# Shaping a minibinder for an ArsR family regulator

The target is an ArsR family transcriptional regulator from Methanomassiliicoccales.

Target sequence: MDARSISRVMNDDYCARMLVWAMEAPRTVAEMSNSLGIPISACYNRVHLLEGLDLMECVERRRSPSGKFIMVYSSRIRKATIFVDRGAMRVRLELNDGKVEDLPLLDADELL

Starting binder: MVEVVILPGDSPELILEVLRTVRRMFIVPSSRRIDRRVRRALWREALRQLEELNRRLERARRRRRQ

A model of the two together, with the target as the first chain:
Amino acid sequence: MDARSISRVMNDDYCARMLVWAMEAPRTVAEMSNSLGIPISACYNRVHLLEGLDLMECVERRRSPSGKFIMVYSSRIRKATIFVDRGAMRVRLELNDGKVEDLPLLDADELL
Amino acid sequence: MVEVVILPGDSPELILEVLRTVRRMFIVPSSRRIDRRVRRALWREALRQLEELNRRLERARRRRRQ
């Protein structure tokens, strides 16, 4: 898992909001788009990115009346800890399989 | 040292405020255009806000467990 890719995603406003919303309860992409006011295409792009980083996972596949599958997603983050100590910042993510990711300092300059 | 823990069941709105406050703390120290004394004051204010948000998260958790 590339720490730079995870840091970039955690600082993306859409990704952060979707991860937080999907921590509360499992959500379809349409639910996330509607609840957060994020364009549906942006939500699909972010879900696929977050799945590729193992931060979000499909936990249910619902069959619609038309026979198509609707995917339900949940955040894999079980716990996040932000440490702030005299100008230094570190983030620890604990995932639902027990895996722990220690991320370096978040740097807004890398994102802007 | 401040330690903010984020768990499932925490208010999404409070979590997002924490993240915004953290971003402000992160951006402020890296800005070279702002006077050093002003940067320190902005950092201290953001840290104060983060501590308050952390207390709000803790209180909300206690209410949910009861």

All structures and effects on binding described here are computed rather than measured.

## Step 1: E45Q

In the E45Q variant, the predicted bond with the target is stronger than in the starting design. Neither side chain at this position in the binder's second helix makes steady contact, so direct interactions do not explain the gain. Elsewhere, binder P12 and M25 pick up target E24 and M89, respectively. The mutation is kept.

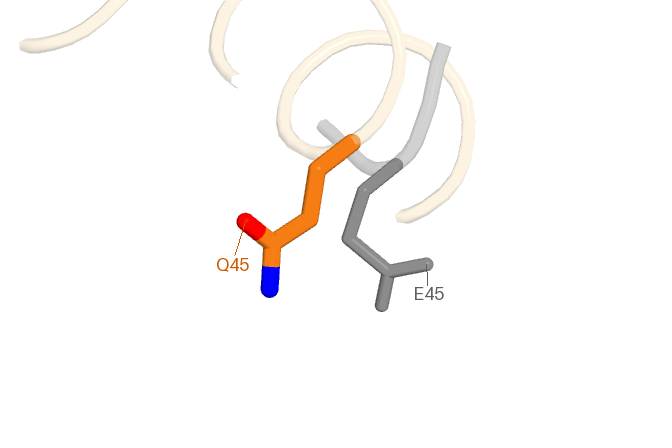
E45Q, with no target residue near enough to draw; close-ups show old side chains in gray, new ones in orange and target residues in blue. In every panel, a dashed line is a polar contact in that particular model; the text counts only contacts that most of the models share.

## Step 2: P12G, F26Y, S30V, L47N

For P12G, F26Y, S30V and L47N together, the result is a loss of predicted binding relative to the best design so far. Binder residue 26 moves from target S7, N11, M89 and L105 to V84 and G87. Valine cannot make the hydrogen bond from binder S30 to the target's D109 backbone, and polar N47 only grazes target V84, which leucine covered. Any of these could contribute, and all four mutations are dropped.

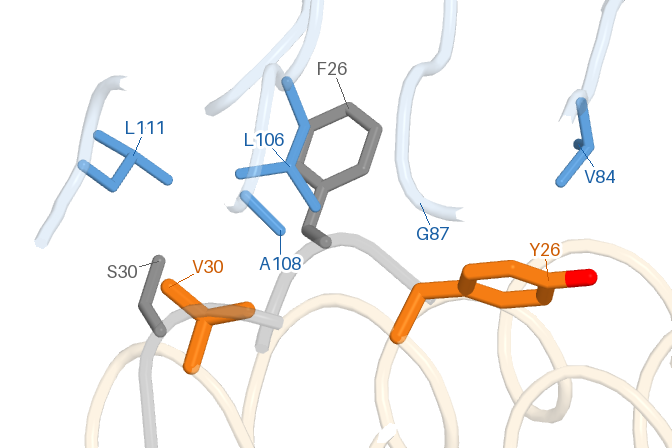
F26Y and S30V near target V84, G87, A108 and L111, with the old binder overlaid on the new pose.

## Step 3: V5T, F26Y, P29A

With V5T, F26Y and P29A, predicted binding improves. Binder T5, in the strand, still rests against target K79, while Y26 and A29 in the first helix both meet target L106. The binder's second helix also engages the target's tail: R36 and R39 hydrogen-bond to its backbone, and R40 lies against L112. Removing proline may help the helices settle, but no mutation is isolated. All three are carried forward.

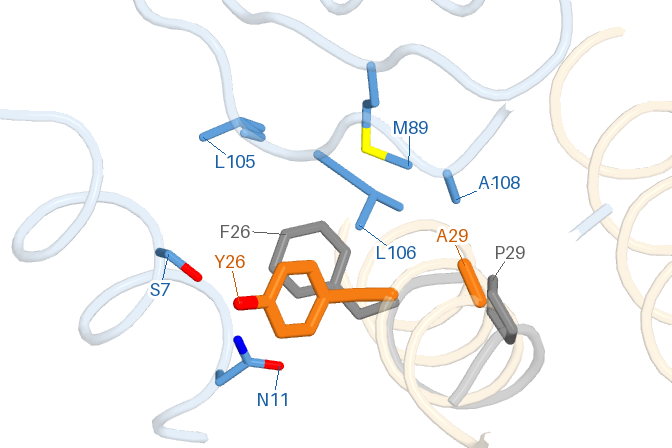
F26Y and P29A with target S7, N11, M89, L105 and L106.

## Step 4: L7E, P8E, I15K, R23P

The takeaway for L7E, P8E, I15K and R23P is that predicted binding improves. Binder E7 adds a salt bridge to target K79, and K15 forms one with target E24 while still covering V20. Unlike proline, binder E8 has a backbone NH to donate, and it extends the strand pairing to target R78. Binder P23 settles against target N11, and T5 now hydrogen-bonds to target T81. Matched charges and longer pairing plausibly share the credit, and all four mutations stay.

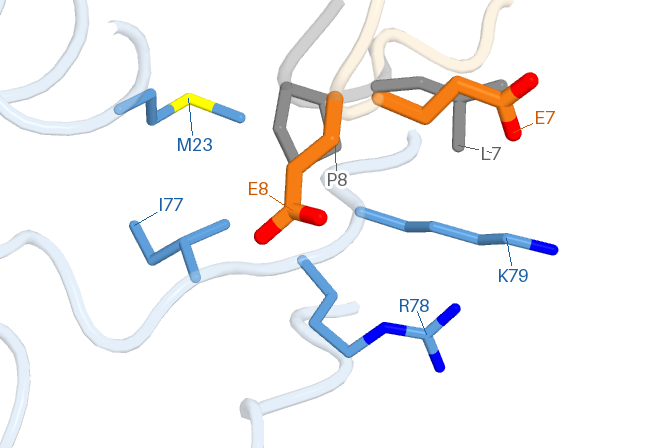
P8E and L7E beside target M23, I77, R78 and K79.

## Step 5: V4H

Following V4H, the complex shows severely impaired binding in the prediction. The backbone hydrogen bond to target I82 survives, but binder E3, E8 and V22 lose packing against target T81, R78 and M10, respectively. A bulkier, more polar residue probably seats the strand less well than β-branched valine. V4 stays.

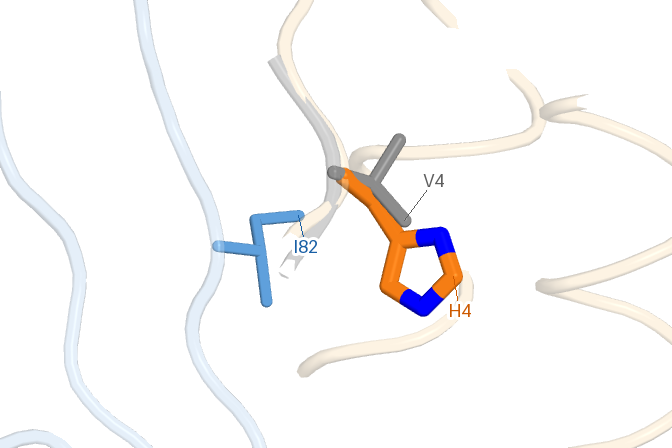
V4H next to target I82.

## Step 6: P12R

In the P12R variant, the predicted bond is about as strong as in the best design so far. Arginine, at the start of the binder's first helix, adds contact with target V20 and W21 and a salt bridge to E24. However, binder K15 loses its own bridge to E24, and R12 sits near the positive target R27. The exchange appears to cancel out, and P12 remains.

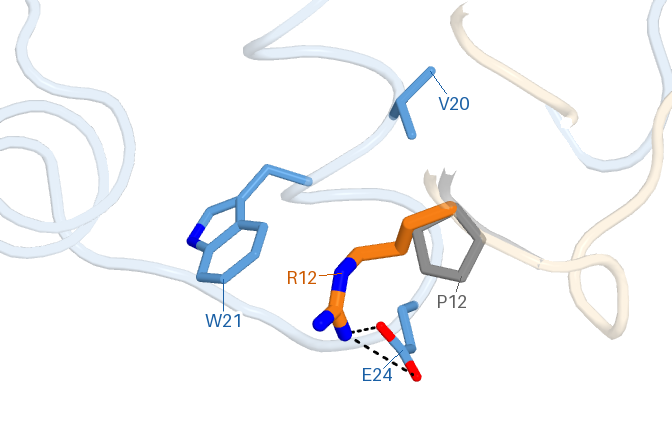
P12R with target V20, W21 and E24.

## Step 7: E8P, L19F, Y26F, R44E

Combining E8P, L19F, Y26F and R44E gives a loss in predicted binding. Binder F19 reaches widely, including target M10, V20 and A80, but the pose shifts. Proline removes the backbone bond to target R78, and F26 lacks the hydrogen bonds that tyrosine now makes to target S7 and the L105 backbone. Binder residue 44 makes no steady contact either way. The added packing seems not to repay the lost bonds, and the set is discarded.

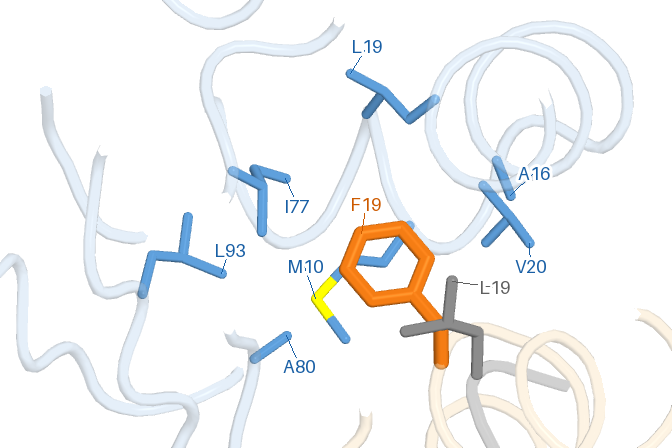
L19F among target M10, A16, L19, V20, I77 and A80.

## Step 8: L16W

With L16W, predicted binding suffers. Leucine in the binder's first helix lies against target A16 and R17; tryptophan keeps R17 and reaches V20 and L36 instead of A16. Binder R20 loses its salt bridge to target D13, and binder V22 leaves target I82. The large ring may nudge the helix out of place, so L16 is retained.

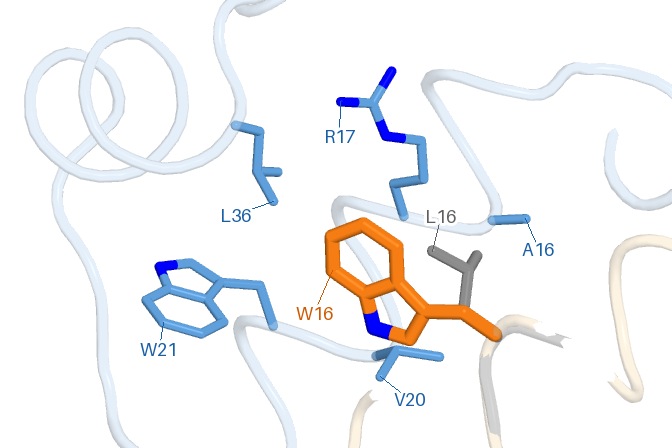
L16W near target A16, R17, V20 and L36.

## Step 9: P23E, R36K, R40L

The takeaway for P23E, R36K and R40L is that predicted binding deteriorates. Binder E23 brings a negative charge close to target D13, a likely repulsion. Binder K36 bonds to the backbone of target E110 rather than L112, while L40 preserves contact with L112. The salt bridge from binder E7 to target K79 also disappears. None of the three is kept.

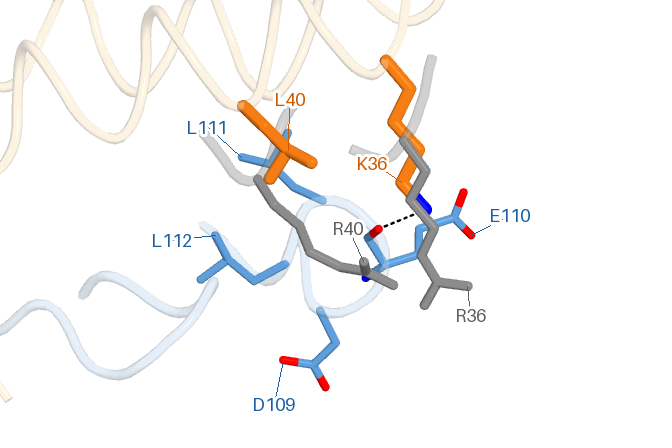
R36K and R40L beside target D109, E110, L111 and L112.

## Step 10: I6A, E7R, D10S

Following I6A, E7R and D10S, the complex shows greatly impaired predicted binding. Binder A6 keeps the backbone bond to target A80 but loses the side-chain packing. Binder R7 replaces attraction to target K79 with a like charge, while residue 10 remains peripheral. The two strand mutations are the likelier causes, and the set is rejected.

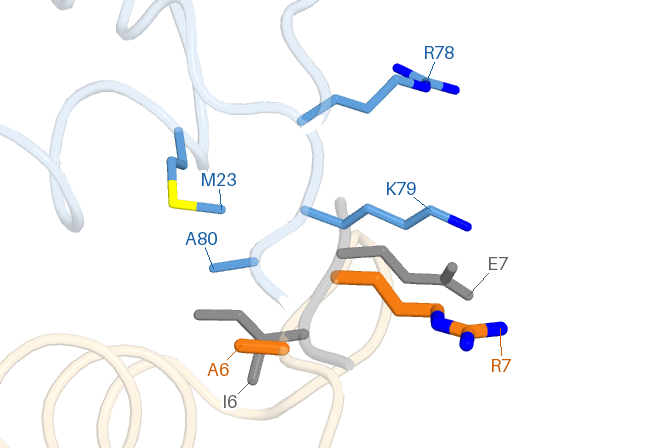
I6A and E7R with target R78, K79 and A80.

## Step 11: E3L, V4Y, T5N, P23L

In the variant with E3L, V4Y, T5N and P23L, the predicted bond is far weaker than in the best design so far. The pose shifts and the strand pairing slips: target V84 bonds to binder M1 instead of V2, and binder E8 loses its bond to target R78. Binder N5 lacks threonine's hydrogen bond to target T81, and L23 moves to target C15, A16 and L19. Losing two β-branched residues may unsettle the strand. All four mutations are dropped.

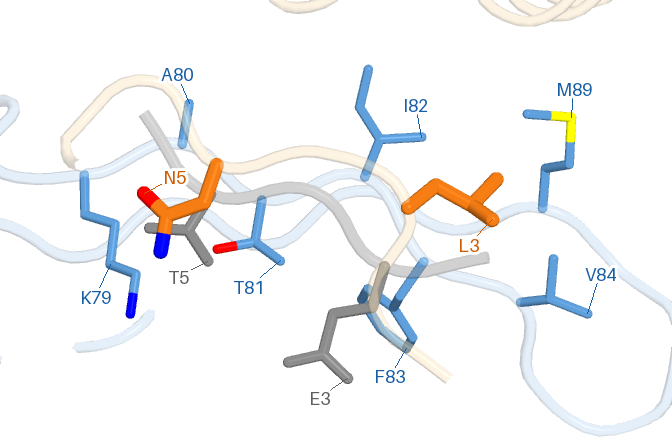
E3L and T5N along target K79, T81, I82, F83 and V84.

## Step 12: T5V, L19Y, A29W, R36Q

For T5V, L19Y, A29W and R36Q, the result is a large loss in predicted binding. The variant cannot be placed reliably on the target, so no new contacts explain it. Crowding is conceivable where binder L19 and A29 met target A16 and L106, and valine cannot make threonine's bond to target T81. The set is abandoned.

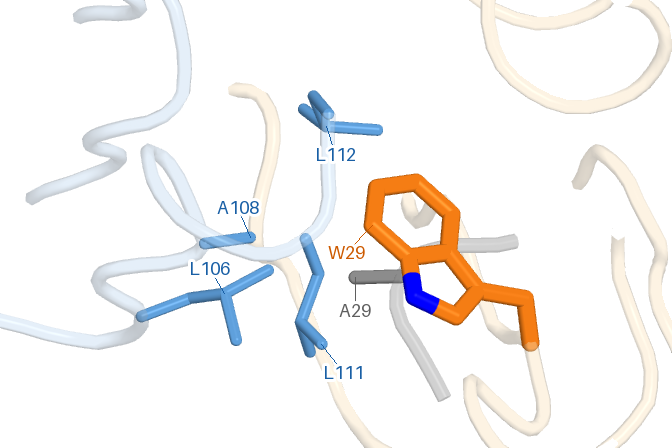
A29W near target L106, A108, L111 and L112, with the variant overlaid on the earlier pose.

## Step 13: Y26K

With Y26K, predicted binding is essentially unaffected. Lysine keeps the hydrogen bond to target S7 and the packing against L106, while giving up N11, M89 and L105; binder V22 picks up L105. A long side chain with a hydrogen-bonding tip seems sufficient here, even without a ring. Y26 is retained.

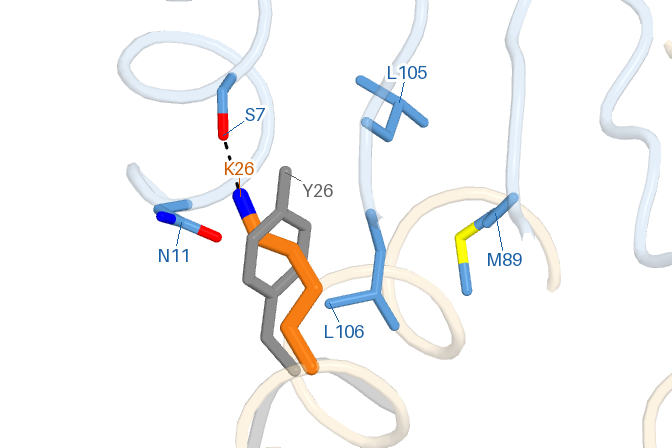
Y26K with target S7, N11, M89, L105 and L106.

## Step 14: E8R, K15F, R40F

The takeaway for E8R, K15F and R40F is that predicted binding deteriorates sharply. Binder R8 keeps the pairing with target R78 and adds hydrogen bonds to N96 and nearby target backbone. Yet binder F15 cannot bridge to target E24, F40 scarcely reaches target L112, and binder E7 loses its bridge to target K79. These losses probably outweigh the new bonds, and the set is discarded.

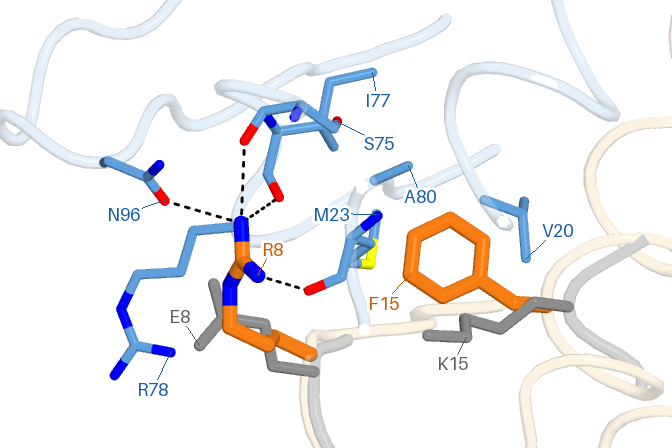
E8R and K15F near target V20, M23, S75, I77, R78 and N96.

## Step 15: E3R, E8N, Y26F

Following E3R, E8N and Y26F, the complex shows much poorer predicted binding. Binder R3 still lies against target T81 and F83, but N8 loses the backbone bond to target R78. As in step 7, binder F26 sits by target V84 and M89, without tyrosine's hydrogen bonds. Positions 8 and 26 change together both times, so their effects cannot be separated. None of these mutations is kept.

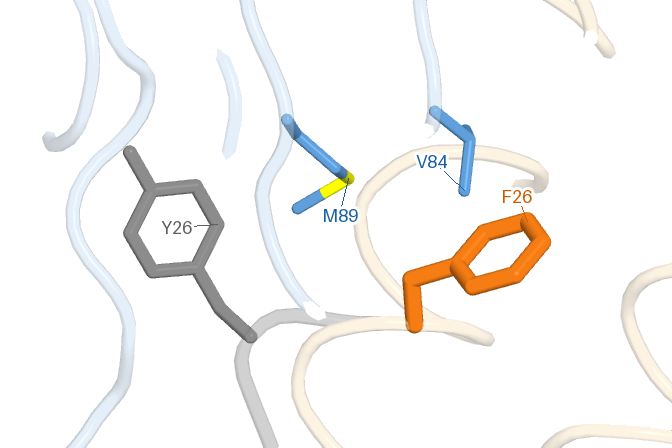
Y26F by target V84 and M89, with the old binder overlaid on the new pose.

## Step 16: P12L

In the P12L variant, the predicted bond is roughly as strong as in the best design so far. Leucine trades contact with target E24 for V20 and W21, while binder G9 gains a backbone hydrogen bond to E24. Together with P12R, this suggests a tolerant position. P12 stays.

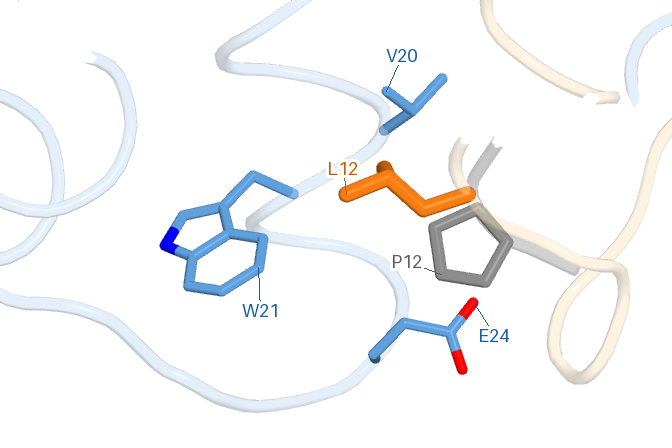
P12L beside target V20, W21 and E24.

## What the target wants from a binder

The best design overall comes from step 4. It carries V5T, L7E, P8E, I15K, R23P, F26Y, P29A and E45Q, and is predicted to bind far better than the starting design.

Final binder: MVEVTIEEGDSPELKLEVLRTVPRMYIVASSRRIDRRVRRALWRQALRQLEELNRRLERARRRRRQ

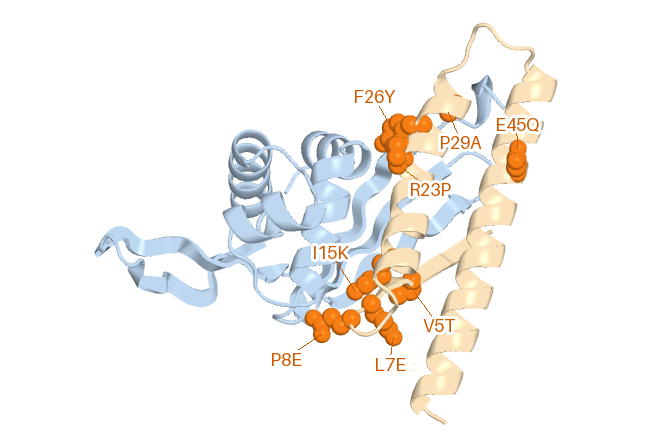
The whole final complex, with the target in pale blue, the binder in pale orange and side chains changed from the start as orange spheres.

The predictions favor a binder strand whose residues 2, 4, 6 and 8 pair with the backbone of target V84, I82, A80 and R78. They favor β-branched side chains at binder positions 4 to 6, including a threonine that bonds to target T81, and glutamates at 7 and 8, the first facing target K79.

In the binder's first helix, they favor a positive residue at 15 for target E24, moderately sized hydrophobic residues at 16, 19 and 22, and a small one at 29. Position 26 suits tyrosine or lysine reaching target S7, while 12 accepts proline, arginine or leucine. In the second helix, arginines at 36, 39 and 40 hold the target's tail, and W43 and L47 cover target V84.

The clearest things to avoid are histidine at binder position 4 and tryptophan at 16, each tested alone. Combined mutations also argue, less directly, against like charges facing target K79 or D13, and against disturbing the strand pairing for the sake of extra contacts.